Q: What are the target and the starting design?

A: The target is a carrier domain-containing protein from Bacteroidota, possibly a single domain of it: MTKDEIKAEIKGVIEPYVMQKELLDNLSDEIQLIGDLKINSAHVVDIVLDIEEKYDITIDDESINKMNTIGEAIEVILEKMKKD

The starting design is a 75-residue minibinder: PSPEELIEAFAEELRRRGERILEEYREAYGLSPDEYREAERYIDKMVEVFRKFAGDDPGEELEEFIELYRRFLSQ

Computed backbone of the complex, before any changes:
């Protein structure tokens, strides 16, 4: 899958948790999941589980530490999909 | 204590409460081995997310994590 395809799918996964929906219209790689999108940190667990199920991957603690921005999240997903 | 020490103390408390809730749920309703493993993995992930993303009020955030964990188990 391409980065653009994964970004579009991630939009669907995070959309229920985003306060300002208009940010999803132009989701740049530099947007921060917590700081910019204002996602409640507790809901991040559910987002991670949804992503794991969607792509049949495992996102470990080390990967969670790398996932600060949308771009970093996409890279983690791409990496985990390739190493299956 | 430093902000980092406070976050870690709350993270350890979150883990202990999650483990207690899991065991209470298991005793009340039962869990298959796969369900139990999934519930333990949730505890691990919520503690790690808490360590990374907990903000200015870690006590309030801890309660939010616990509420969501209870909902997760009830699904």

All structures and binding outcomes here are computed, not measured.

Q: How does the binder sit?

A: Its helices 2 and 3 face the target. From helix 2, Y42, V49 and F53 cover a hydrophobic patch made of target I34, V44, V45, L49 and I64. Binder K45 forms a salt bridge with target E52, while binder E48 and K52 lie against target I64. From helix 3, F65 and L68 meet the region around target A42.

Q: If R to K at binder position 70 were the only difference, would binding remain the same?

A: Yes, it is predicted to stay about the same. Neither side chain makes steady contact with the target from this helix 3 position. The starting design is kept.

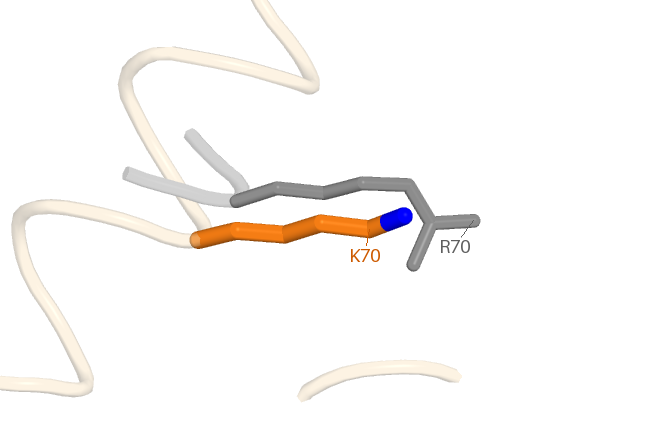
R to K at position 70, with the old side chain gray and the new one orange; target residues, otherwise blue, are too distant to appear. The close-ups each come from a single predicted structure, whose polar contacts are dashed; the description keeps to bonds found in a majority of the models.

Q: Rate K to L at position 52, with F to V at 65, as positive, negative or null for affinity.

A: Negative, the predictions say. L52 still touches target I64 and N65 but cannot make lysine's hydrogen bonds to target N68 and the N65 backbone. The smaller V65 keeps target A42 and loses S41 and V45. Either loss could matter.

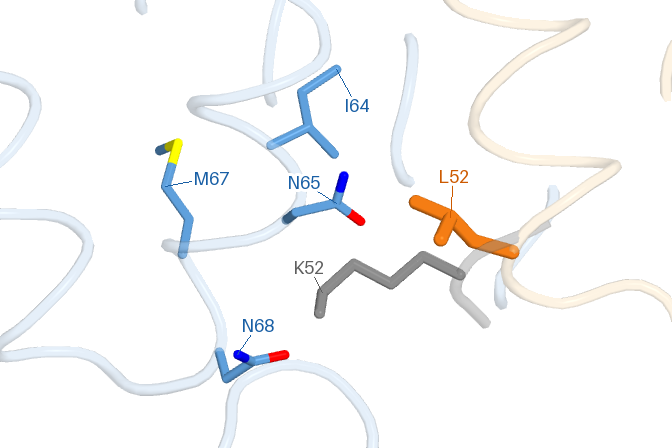
K to L at position 52, beside target I64, N65, M67 and N68.

Q: Does Y to M at position 42, with F to L at 53, favour or disfavour binding?

A: It strongly disfavours predicted binding. Y42 rests on target V45 and L49 and hydrogen-bonds to D46, while F53 covers target I34 and V44. Without these rings the variant cannot be placed reliably, so its contacts are unknown.

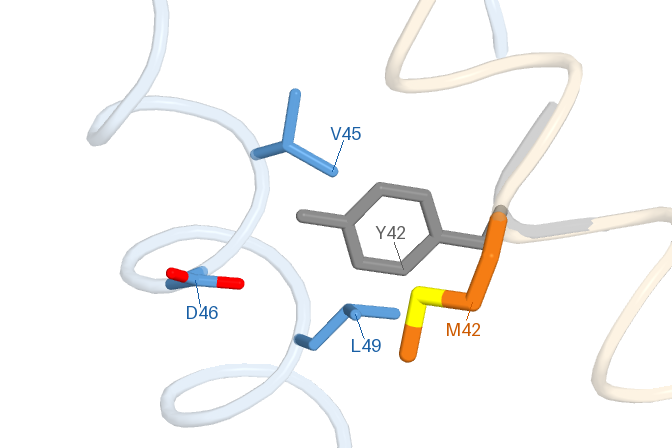
Y to M at position 42, overlaid on the earlier pose, near target V45, D46 and L49.

Q: With only M to R at position 46, would binding stay the same?

A: No, it is predicted to fall sharply. M46, on helix 2, only grazes target V45, yet the variant has no dependable binding arrangement. A long, charged side chain may be hard to accommodate beside the hydrophobic patch.

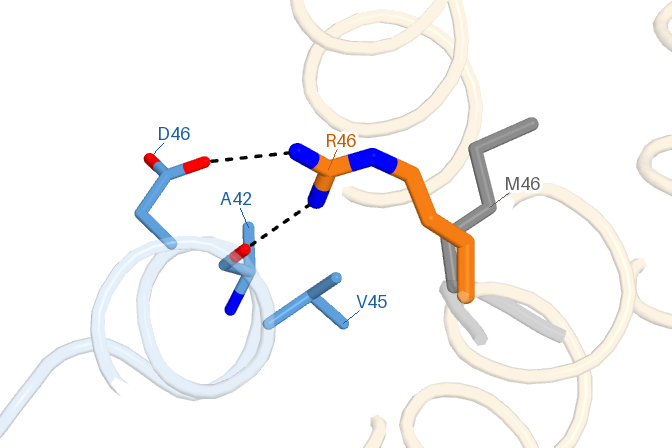
M to R at position 46, near target A42, V45 and D46.

Q: How would you rate L to I at position 6, with F to Y at 53?

A: Null for predicted affinity, most likely. Position 6 is outside the interface. Y53 keeps target I34 and trades V44 for S41, while binder E61 loses its hydrogen bond to that serine. Neither substitution is kept.

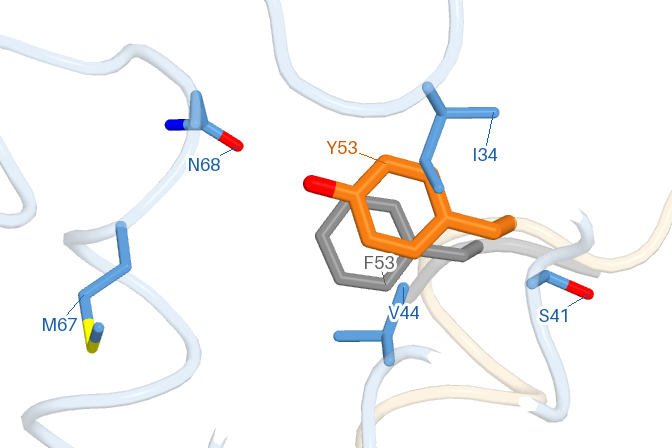
F to Y at position 53, among target I34, S41, V44, M67 and N68.

Q: Comment on whether Y to R at position 42, with K to A at 45, favours binding.

A: It heavily disfavours modelled binding, and no reliable pose emerges. Alanine cannot reproduce K45's salt bridge to target E52, its hydrogen bond to the target I59 backbone or its packing on target V48 and L49. Arginine also replaces Y42's ring with a charge, so the blame cannot be divided.

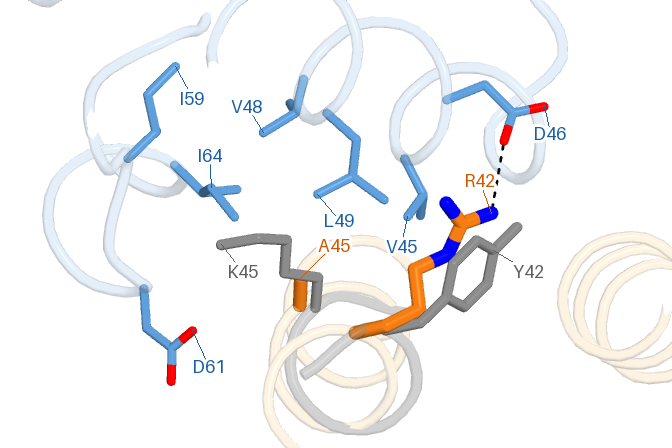
K to A at position 45 and Y to R at 42, near target V45, D46, V48, L49 and I59.

Q: If E to M at position 48 were the only change, would binding remain the same?

A: No, it is predicted to increase. E48 hydrogen-bonds to target N65 but sits close to the like charge of target D61. Methionine keeps the packing on target D61 and I64 without that charge. Relief of repulsion plausibly outweighs losing both the hydrogen bond and binder V49's contact with target I64. This becomes the best design so far.

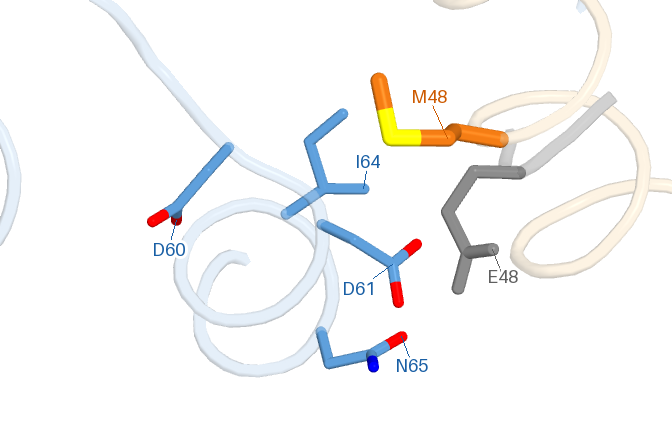
E to M at position 48, beside target D60, D61, I64 and N65.

Q: Is R to L at position 26 positive, negative or null?

A: Null, as computed. This helix 1 position has no lasting target contact with either residue, and R26 stays.

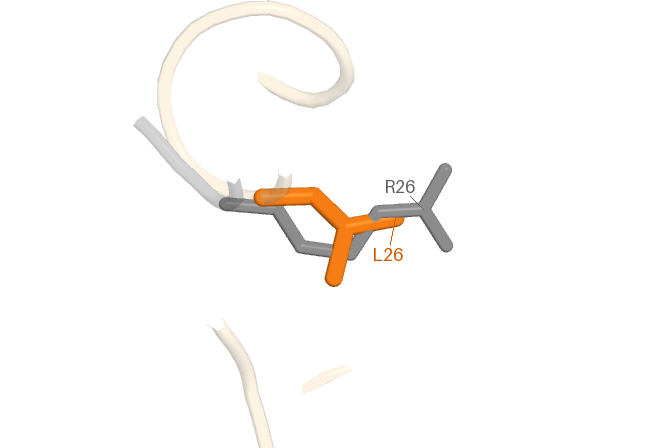
R to L at position 26, with no target residue near enough to draw.

Q: Does F to Y at position 53, with L to A at 62, favour or disfavour binding?

A: It favours predicted binding, and both are carried forward. Y53 holds target I34 and V44 and adds S41, while position 62 stays out of contact. Binder K52 gains hydrogen bonds to the backbone of target I64 and M67, though binder M46 and F65 lose target V45 and S41, respectively. Tyrosine brings no gain in its earlier pairing, so the benefit may depend on A62 or M48.

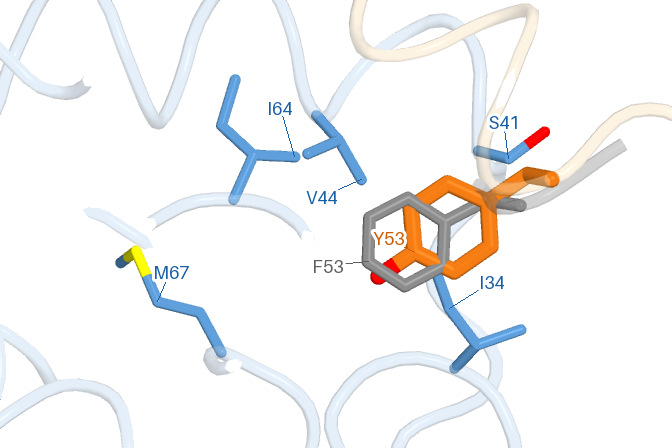
F to Y at position 53, among target I34, S41, V44, I64 and M67.

Q: Would binding be unchanged by E to A at position 4, with L to N at 68?

A: No, it is expected to rise, and both are kept. Position 4 is off the interface. L68 leans on target A42 and H43, whereas asparagine hydrogen-bonds to target D46 and the A42 backbone, suggesting that this edge suits a polar residue. Binder M46, V49 and F65 regain their lost packing, while K52 gives up its bond to target M67.

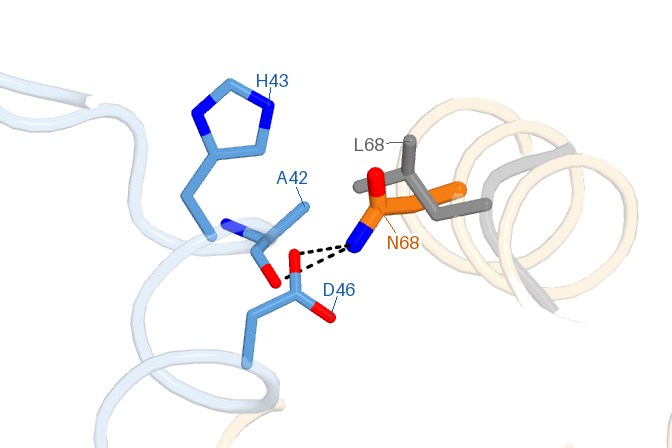
L to N at position 68, beside target A42, H43 and D46.

Q: Rate R to L at position 26, with D to R at 57.

A: Strongly negative for predicted affinity. Loop residue 57 goes from no steady contact to brushing target I34 and G35. Binder F65 loses target A42 and V45 as binder Y69 and F72 settle on that alanine, and K52 loses its bond to target I64. Since L26 alone is neutral earlier, R57 is the likelier cause, perhaps by shifting helix 3.

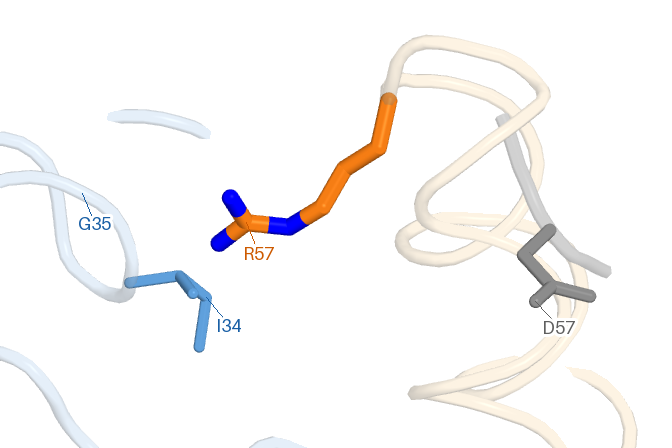
D to R at position 57, with the old binder overlaid on the new pose, near target I34 and G35.

Q: Does M to D at position 46, with F to L at 65, help or hinder binding?

A: It greatly hinders modelled binding. Aspartate only skims target V45, where methionine packs, and L65 loses target S41 and V45. Binder V49 also loses target I64, and binder N68 its bond to target D46. Both substitutions uncover target V45, which may explain the drop.

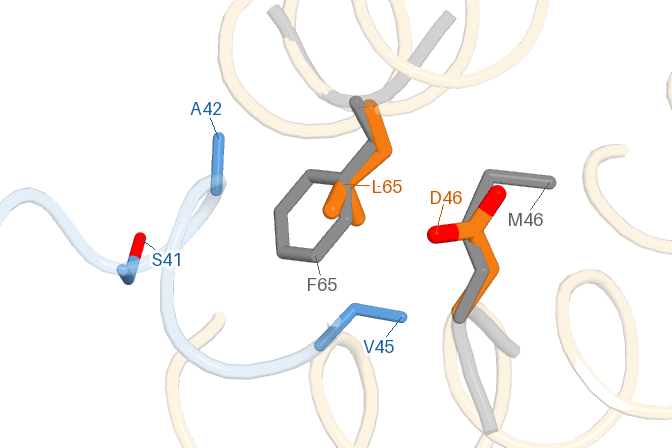
F to L at position 65 and M to D at 46, near target S41, A42 and V45.

Q: If M to Q at position 48 and Y to E at 53 were the only differences, would binding hold steady?

A: No, it is predicted to decrease. Q48 keeps its packing and adds a hydrogen bond to target D61, but E53 loses target I34 and V44, probably a poor setting for a carboxylate. Binder K52's bonds to the target backbone and V49's contact with target I64 also disappear.

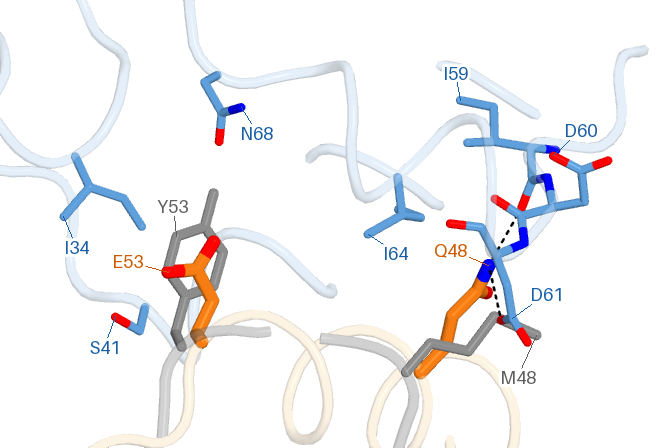
M to Q at position 48 and Y to E at 53, near target I34, S41, D61 and I64.

Q: How does A to G at position 39, with E to V at 61, rate?

A: Positive for computed affinity, making this the best design so far. Neither position has a steady target contact just before or after the change, so their own contacts do not explain it. Elsewhere, binder R71 gains a salt bridge with target D46 and binder N68 packs against target A42, while K52 loses its bond to the target N65 backbone. The effect seems indirect.

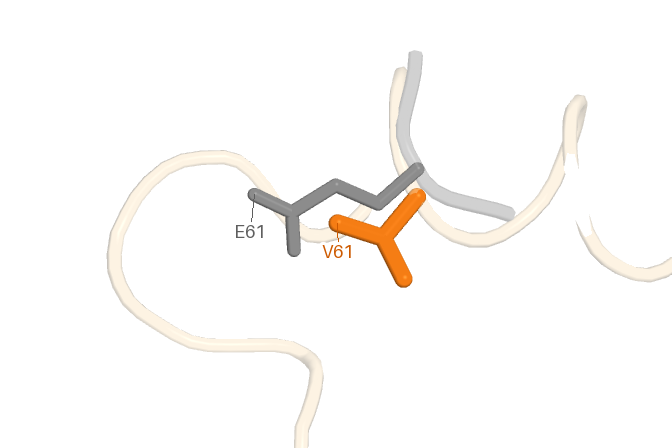
E to V at position 61, with no target residue near enough to draw.

Q: Comment on whether K to Y at position 52 favours or disfavours binding.

A: It disfavours binding in the model. Lysine hydrogen-bonds to target N68 and the I64 backbone, whereas tyrosine bonds to target D61 and leaves I64. Binder R71's salt bridge goes too, along with some packing by K45 and Y53. A flexible amine appears to fit this target loop better than a rigid ring.

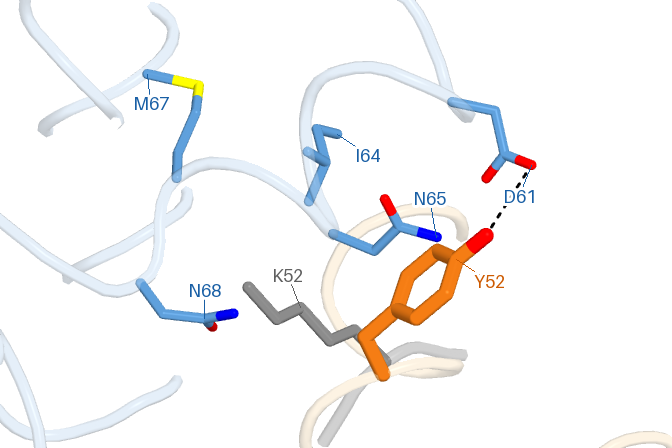
K to Y at position 52, among target D61, I64, N65, M67 and N68.

Q: Would binding remain the same with R to N at position 51 and Y to F at 53?

A: No, it is expected to weaken. N51 loses arginine's faint touch on target D61. F53 meets the same target residues as tyrosine, while K52's backbone bond moves from target I64 to N65. These small shifts do not clearly explain the decline.

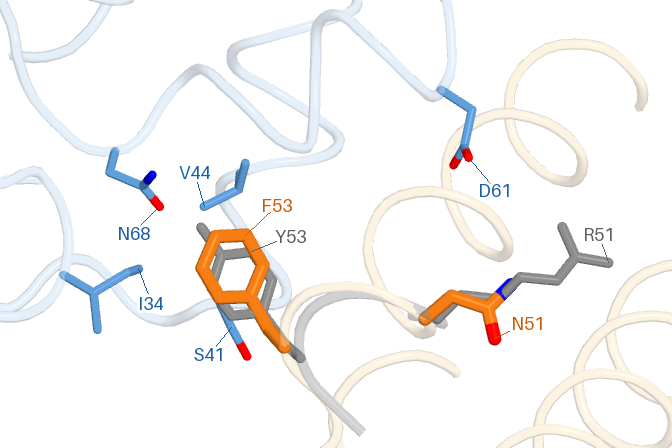
Y to F at position 53 and R to N at 51, near target I34, S41, V44 and D61.

Q: Rate R to V at position 41, with K to W at 45.

A: Strongly negative in the predictions, with no trustworthy placement on the target. R41 and K45 both lie against target L49. Valine is much shorter than arginine, and bulky tryptophan cannot form the salt bridge to target E52, so both may contribute.

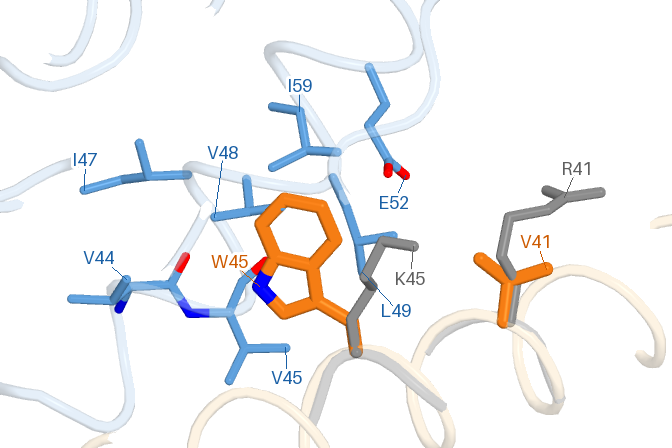
K to W at position 45 and R to V at 41, overlaid on the earlier pose, near target V48, L49, E52 and I59.

Q: Does K to R at position 45, with K to V at 52, favour or disfavour binding?

A: It disfavours predicted binding. R45 retains the salt bridge to target E52 but loses target V48 and the I59 backbone bond. V52 touches target I64 and N65 without lysine's hydrogen bonds. Keeping charge at one site and packing at the other is apparently not enough.

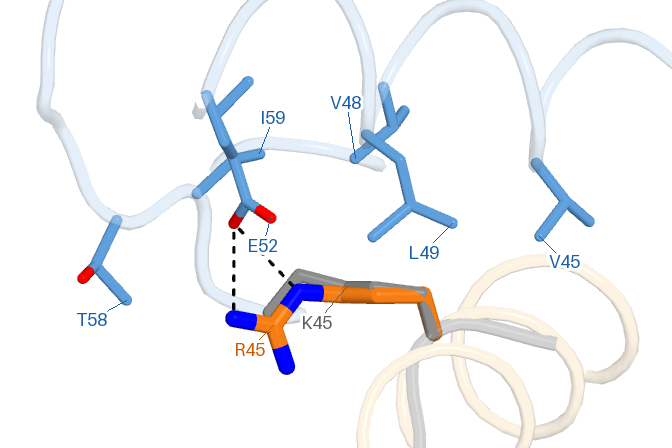
K to R at position 45, beside target V48, L49, E52 and I59.

Q: Which design comes out best overall?

A: The one carrying A4, G39, M48, Y53, V61, A62 and N68. Its predicted binding is far better than the starting design's, and its interface is modelled with confidence: PSPAELIEAFAEELRRRGERILEEYREAYGLSPDEYREGERYIDKMVMVFRKYAGDDPGEVAEEFIENYRRFLSQ

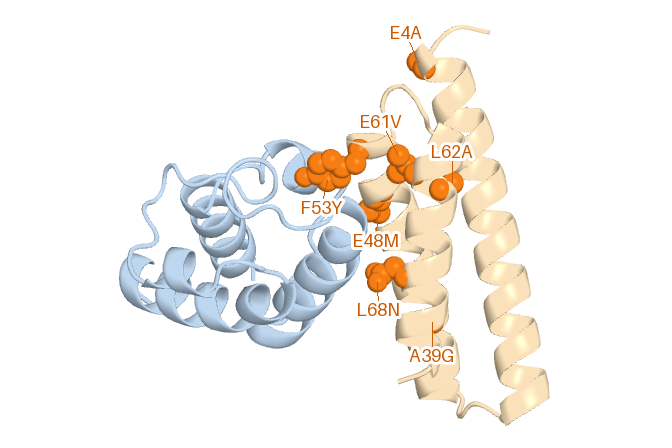
The final complex, with the target pale blue, the binder pale orange and side chains that differ from the start as orange spheres.

Q: What does this target want from a binder?

A: The predictions favour hydrophobic cover over target I34, V44, V45, L49 and I64, supplied by binder M46, V49 and aromatic rings at 42, 53 and 65. Beside target D61, they prefer neutral methionine to glutamate at binder position 48.

Around that core, they favour specific polar contacts. Binder K45 reaches target E52 and the I59 backbone, binder K52 bonds to target I64 and N68, and binder Y42, N68 and R71 converge on target D46.

They argue against charge at binder position 46 and tyrosine at 52. Less certainly, because these substitutions come in pairs, they also argue against arginine at 57, replacing either lysine, or trading the aromatic rings for smaller or charged side chains.